# Variants of a helical minibinder against a YhcG nuclease domain protein

The target is a YhcG PDDEXK nuclease domain-containing protein from the spotted fever group, possibly a single domain of it: MRKIRKSINNFGHTLPAMQSDLAKSIIKNPYNLEFLDIKENILERKLENKLIDNIKDFLLELGQDFAFIGNQYHIELEGEDYYLDLVFYHVKLKCYVVIELKTGKFKPEYAEKLNFYLNLVDHKIKDETDNPTIGVILCEAKRNITVEYAIESLQKPIGIAQFKLTEEFLRN

The starting binder has 75 residues: SELEVYLELLADLVTAMRNLKEDELEEFSKNMKEYLRELKKASPEERERILRGMPKSAREFFREFFEKLEELKKQ

Here is the predicted structure of the unmutated complex.
Amino acid sequence: MRKIRKSINNFGHTLPAMQSDLAKSIIKNPYNLEFLDIKENILERKLENKLIDNIKDFLLELGQDFAFIGNQYHIELEGEDYYLDLVFYHVKLKCYVVIELKTGKFKPEYAEKLNFYLNLVDHKIKDETDNPTIGVILCEAKRNITVEYAIESLQKPIGIAQFKLTEEFLRN
Amino acid sequence: SELEVYLELLADLVTAMRNLKEDELEEFSKNMKEYLRELKKASPEERERILRGMPKSAREFFREFFEKLEELKKQ
Repeated sequence: MRKIRKSINNFGHTLPAMQSDLAKSIIKNPYNLEFLDIKENILERKLENKLIDNIKDFLLELGQDFAFIGNQYHIELEGEDYYLDLVFYHVKLKCYVVIELKTGKFKPEYAEKLNFYLNLVDHKIKDETDNPTIGVILCEAKRNITVEYAIESLQKPIGIAQFKLTEEFLRN
Repeated sequence: SELEVYLELLADLVTAMRNLKEDELEEFSKNMKEYLRELKKASPEERERILRGMPKSAREFFREFFEKLEELKKQ
């Protein structure tokens, strides 16, 4: 039985102990969300907070291996303040995990920003005995080639988890 | 890999939550931890009973969730 894959990652060339397999199979889940732009201004913050809380609770309950470090986790560098959505430590993988939630479609700059955040954690937070920090972006599904190109040359382990939205019924 | 399964489970979770109306999302969020705890302890027979006691939207998510979890255990 085959399921549509909901994630795209560069783990094959950014994680230790894995063979050099390039780009995983890409899930193509195009959703039309143009009407969401109108509602996003009011609902985005409530929805984002609820999603973040549920993601936190889900990981803590599902996996005894995730230790919660913080949400809106603050890191300062050269007088600038950076805030990460969710930070965990995975006790079996022995690394920090950073999760960023984007309520809209994937944009290449999300991967670049997350890669920078992983550098922040790797240099300011993690211990030298920890494995490299892993980043996850949760975003609305988009064209798989765009996601693949955006993470192809990045050096940090980044996975993109893509969720699907159903179109709400609207009246003209 | 184990990491890929977690990514897929997160995508499933966000999909389920984003496709709920506000009152349904509130109910899902309120009960999610208890549903997870009950299902983790349940035998296959108990699991189906617990699933039938859930709202339809939560039931669909947790049924697929346990299929994925079983695949993870085989690795």

The site is a largely hydrophobic surface between a target helix, carrying L51, I55, F58 and L62, and target strands carrying V136, L138 and F163. Binder helix 1 lies along it. Helix 2 meets the target's polar K50, N54, D57 and E61, while helix 4 reaches target F58 and L62. All structures and binding effects described here are predicted, not measured.

## R18Y

The first candidate, R18Y, is expected to reduce affinity sharply. In the starting design, binder R18 lies against target L47, L51, F163 and L165 and hydrogen-bonds to the backbone of target T103. With tyrosine, no reliable complex emerges. A rigid ring probably cannot follow the path of the long, flexible arginine.

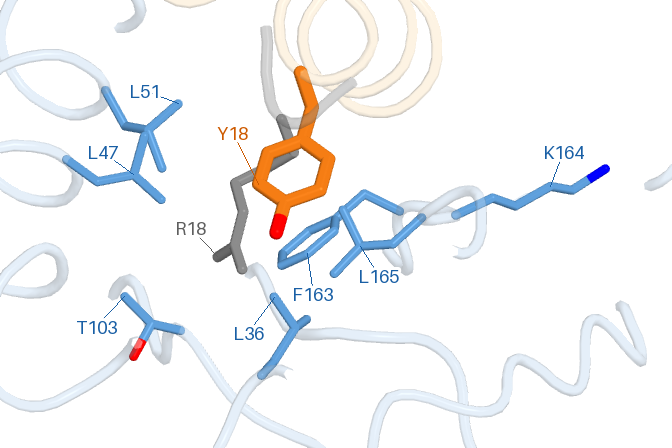
R18Y overlaid on the earlier pose, with the old side chain gray, the new one orange and target residues, including L47, L51 and T103, blue. Only one of the repeated predictions is pictured each time, with dashes for its possible hydrogen bonds; only those that persist from model to model count as bonds in the text.

## L7F, M32F and E67R

Together, L7F, M32F and E67R are predicted to strengthen binding. Binder residue 7 keeps target V136 and trades target S7 and F11 for V97. Binder F32 meets the same target N54, D57 and F58 as the methionine, and residue 67 has no lasting contact in either form. The rings may fill hydrophobic space better, but no mutation can be credited alone. All three carry forward in the best design so far.

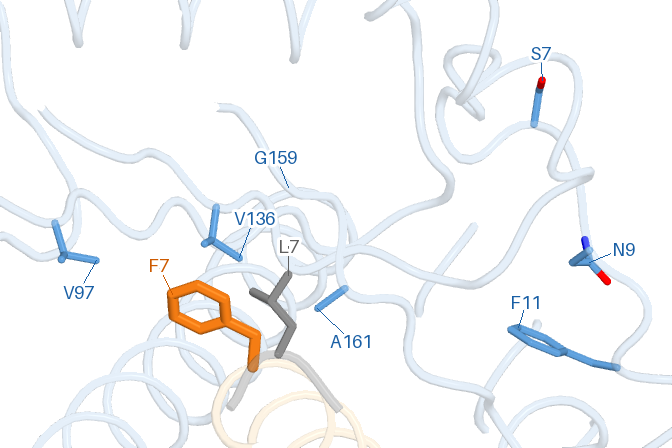
L7F with target S7, F11, V97 and V136.

## L13A, V14T and K40R

Adding L13A, V14T and K40R gives a large predicted loss. Beforehand, binder L13 and V14 between them cover target L51, N54, I55, F58 and F163, and binder K40 bonds to the backbone of target E61. The candidate cannot be placed with confidence. Shrinking one hydrophobic side chain and making its neighbor polar is a plausible cause, though K40R may contribute.

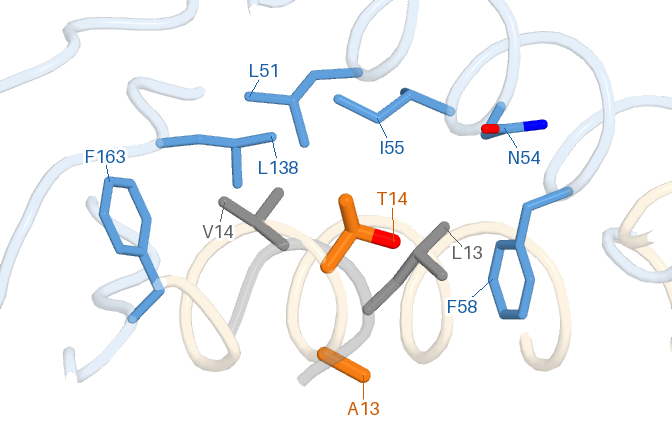
V14T and L13A overlaid on the earlier pose, with target I55, F58 and F163.

## V14M

V14M is predicted to weaken binding. Like valine, methionine touches target L51 and F163, but it leaves I55 and reaches L101 and L138. Nearby, binder L13 loses target F58 and binder T15 stops resting on target K164. The longer chain may crowd this part of helix 1, so valine stays.

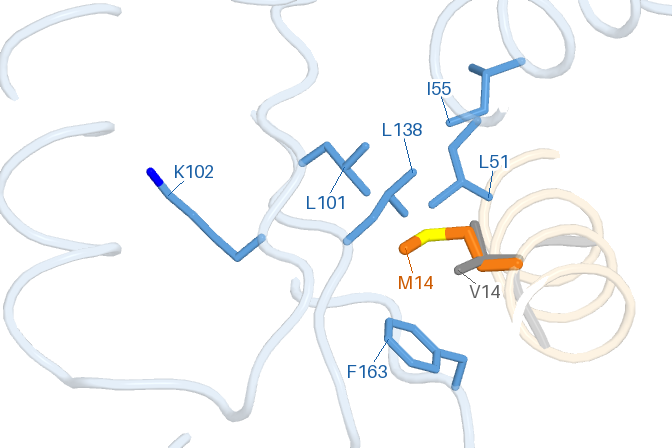
V14M among target L51, I55, L101, L138 and F163.

## M17K

With M17K, the expected drop in affinity is large. Binder M17 sits against target K50, L51 and N54, whereas the lysine candidate has no dependable pose. The likely difficulty is a positive charge placed against a leucine and beside another lysine.

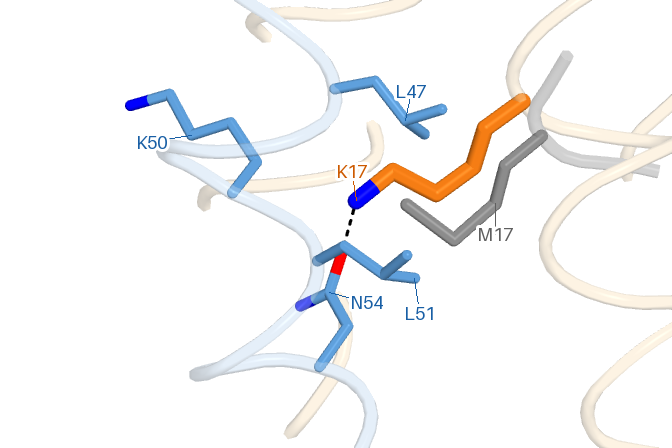
M17K beside target K50, L51 and N54.

## E2L, Y6L and N19Y

E2L, Y6L and N19Y leave predicted binding about the same. Binder E2 only grazes target Q64, and leucine there finds no regular partner. Binder residue 6 keeps target F66 and exchanges G63 for L59. Binder Y19 gives up hydrogen bonds to target T166 and lies against L165 and F169. Gains and losses may cancel, or each may be small; none of these mutations is kept.

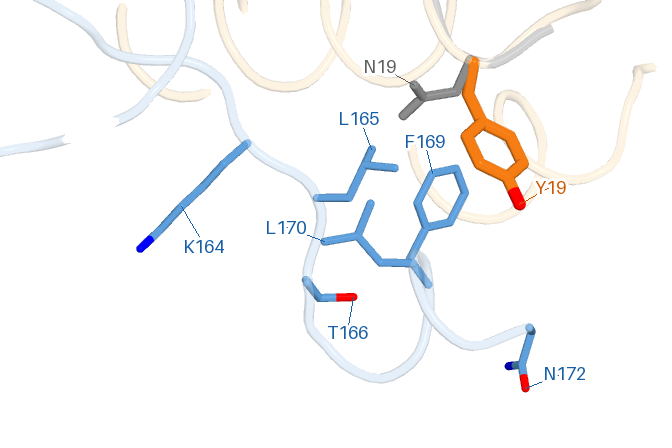
N19Y with target L165, T166 and F169.

## L13F

L13F is expected to reduce affinity. The ring touches target N54, I55 and F58, just as leucine does, but elsewhere binder L3, Y6 and M17 lose target F66, G63 and K50, respectively. This suggests that the extra bulk shifts how helix 1 sits.

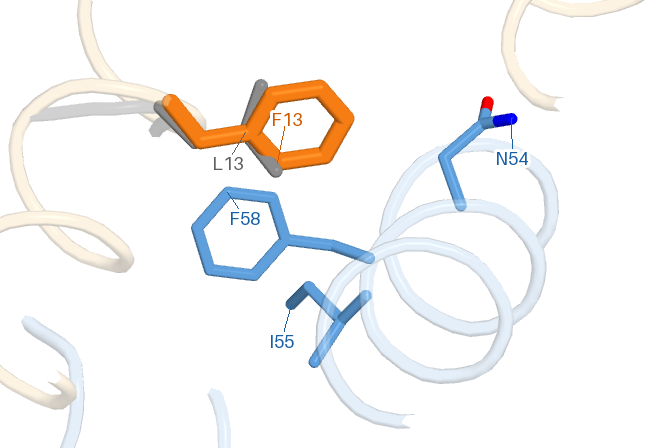
L13F against target N54, I55 and F58.

## L13M

L13M also brings a predicted loss. Methionine retains target N54 and I55 but not F58. Other contacts rearrange, with binder Y6 gaining target F58 and L62, and binder F7 moving from target V97 to I99. Leucine stays, its compact, branched shape apparently fitting better than a ring or a flexible chain.

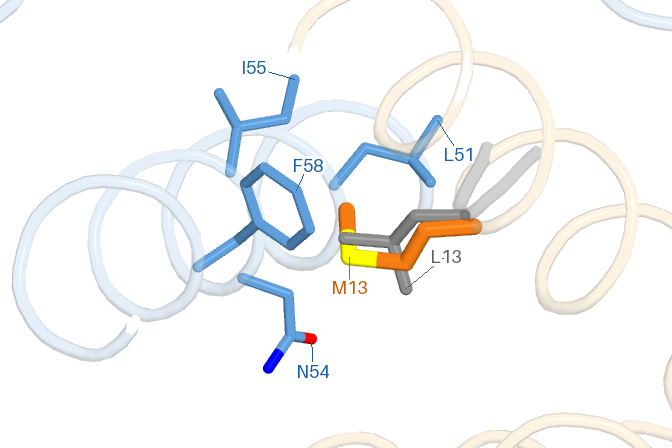
L13M with target L51, N54, I55 and F58.

## F7I, M17E and R37K

The candidate with F7I, M17E and R37K is predicted to weaken binding greatly. It alters binder F7 on target V97 and V136, binder M17 on the target helix, and the salt bridge from binder R37 to target E61. No trustworthy pose results. Both charges have now fared badly at position 17, consistent with a need for a nonpolar side chain, although the glutamate is not tested alone.

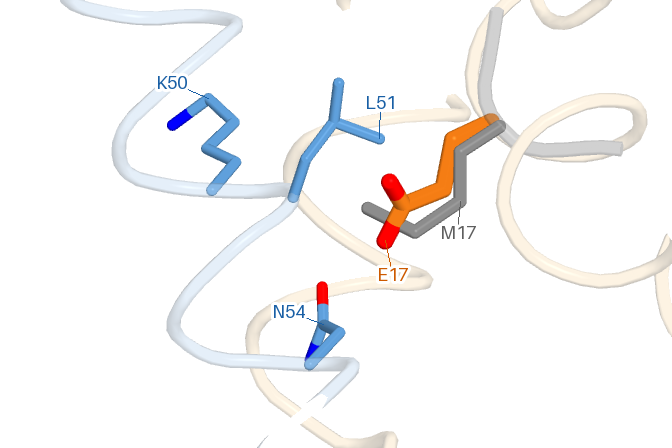
M17E overlaid on the earlier pose, near target K50, L51 and N54.

## T15S

T15S is expected to enhance affinity. Serine preserves the hydrogen bond to the backbone of target K164 while shedding threonine's packing against that residue. Binder R18 also regains its bond to the backbone of target T103. Removing the methyl group may let the helix settle more comfortably here. S15 joins F7, F32 and R67 in the best design so far.

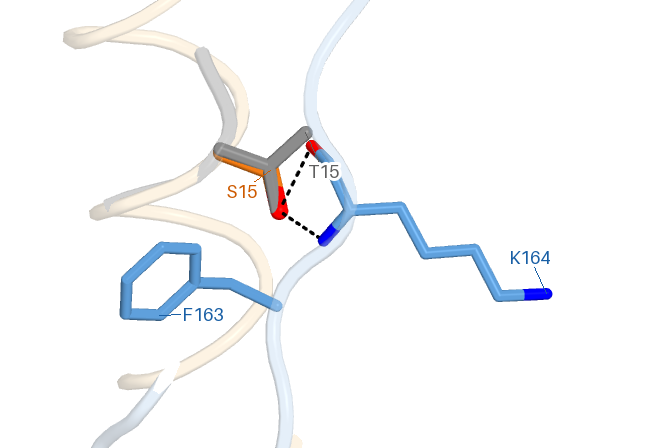
T15S beside target F163 and K164.

## L3V, A11V and L25A

A large predicted loss follows from L3V, A11V and L25A. Binder residue 3 leaves target F66, L93 and I134 for I26 and H90. Binder A11 fits against target A161, Q162 and F163, but valine retains only F163. Binder residue 25 loses target K50 and merely brushes L47. Valine at 11 may push the helix off the strand, though either shortened leucine could also be responsible.

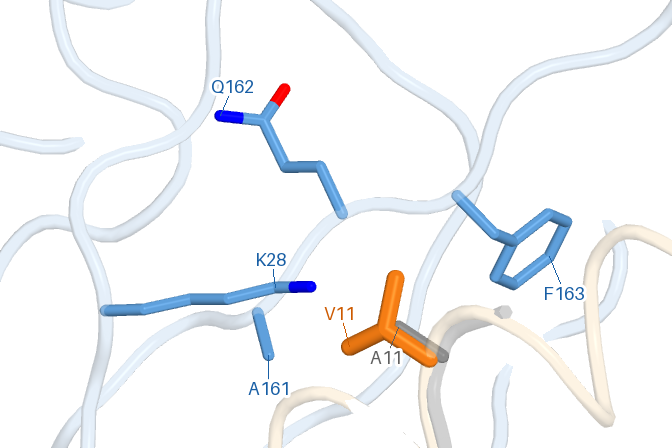
A11V with the old binder overlaid on the new pose, near target A161, Q162 and F163.

## E64K

E64K makes no appreciable difference to predicted affinity. Neither side chain at this helix 4 position stays in contact with the target, which probably explains why reversing the charge matters so little. The binder keeps E64.

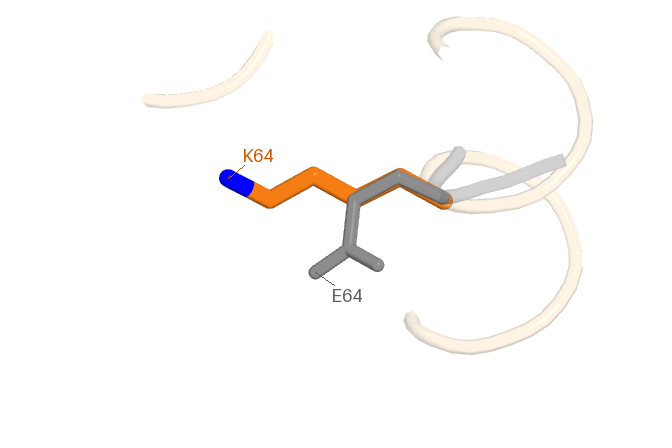
E64K, with no target residue close enough to draw.

## S15W, R18V and K33Y

Combining S15W, R18V and K33Y is expected to reduce affinity substantially. Binder W15 still bonds to the backbone of target K164. Binder V18, however, reaches only target L47, abandoning L51, T103, F163 and L165. Binder Y33 adds a hydrogen bond to target E61, while binder R37 loses its salt bridge there. Given R18Y, losing the arginine at 18 is the leading suspect, but the effects are not separated.

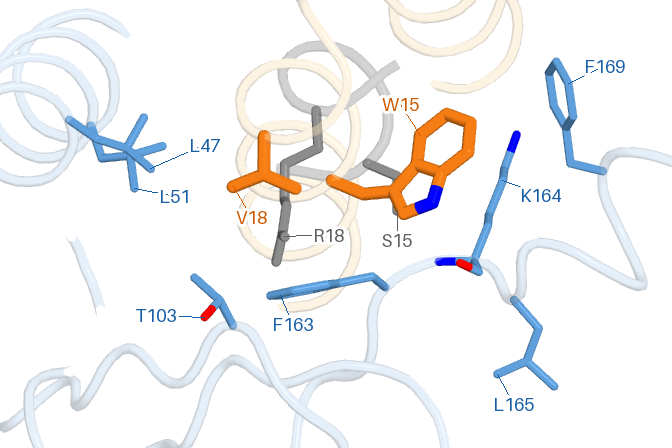
R18V and S15W with target L47, T103, K164 and L165.

## F7H, L10V and K40G

F7H, L10V and K40G are predicted to weaken binding severely. In the best design so far, binder F7 covers target V97, I134 and V136, binder L10 nestles among target I55, F58, L59 and L138, and binder K40 leans on target L62. The candidate's placement is too uncertain to read contacts from. A more polar ring and a shorter side chain could erode the packing, and glycine could loosen helix 2.

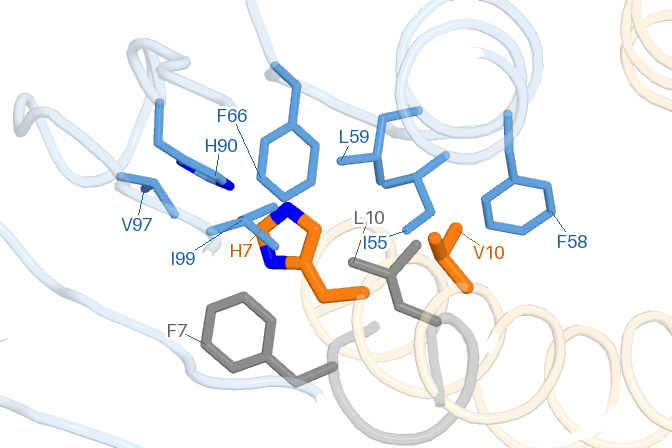
L10V and F7H overlaid on the earlier pose, with target I55, F58, L59 and V97.

## F65A

F65A gives a predicted gain and is kept. Binder F65 rests on target F58 and L62, whereas alanine scarcely reaches F58. Binder Y6 picks up target L59, binder L13 trades target F58 for N54, and binder K40 bonds to the backbone of target E61, although binder R18 loses target F163. These contacts do not clearly explain the gain; perhaps removing the ring lets neighboring helices seat better.

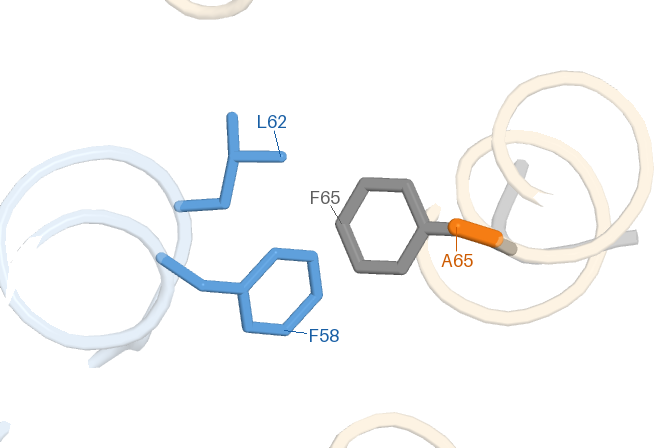
F65A near target F58 and L62.

## L7F, T15S, M32F, F65A and E67R together

The best design overall carries these five mutations. Its modelled interface is confident, and it ranks far above the start in predicted binding.

Its sequence is: SELEVYFELLADLVSAMRNLKEDELEEFSKNFKEYLRELKKASPEERERILRGMPKSAREFFREAFRKLEELKKQ

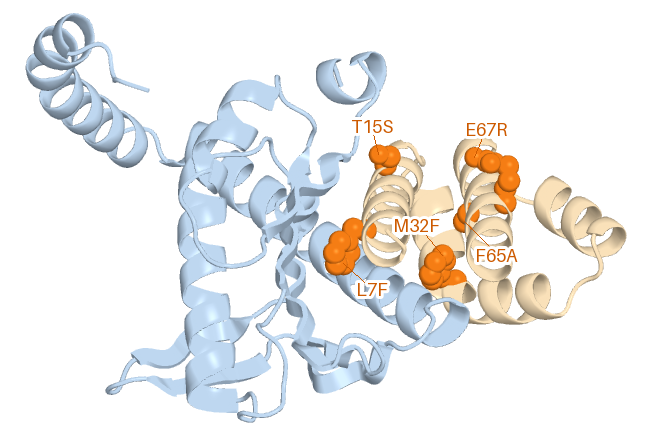
The whole final complex, with the target pale blue, the binder pale orange and side chains that differ from the start as orange spheres.

## What this target wants from a binder

The predictions favor a closely fitted hydrophobic face on binder helix 1, made of L3, F7, L10, A11, L13, V14 and M17. Single mutations support leucine over phenylalanine or methionine at 13, valine over methionine at 14, and methionine over lysine at 17. The case for aromatics at 7 and 32, leucines at 3 and 10, and alanine at 11 is less certain, resting on combined mutations.

Beside that face, they favor binder S15 and R18, which bond to the target backbone at K164 and T103. Helix 2 complements the target's polar edge, pairing binder E26, S29, K33 and R37 with target K50, N54, D57 and E61, respectively, though none of these pairs is tested alone. On helix 4, alanine is preferred to phenylalanine at 65, and either charge is tolerated at 64. The changes to avoid, by these predictions, are added bulk at binder positions 13 and 14, charge at 17 and replacement of the arginine at 18.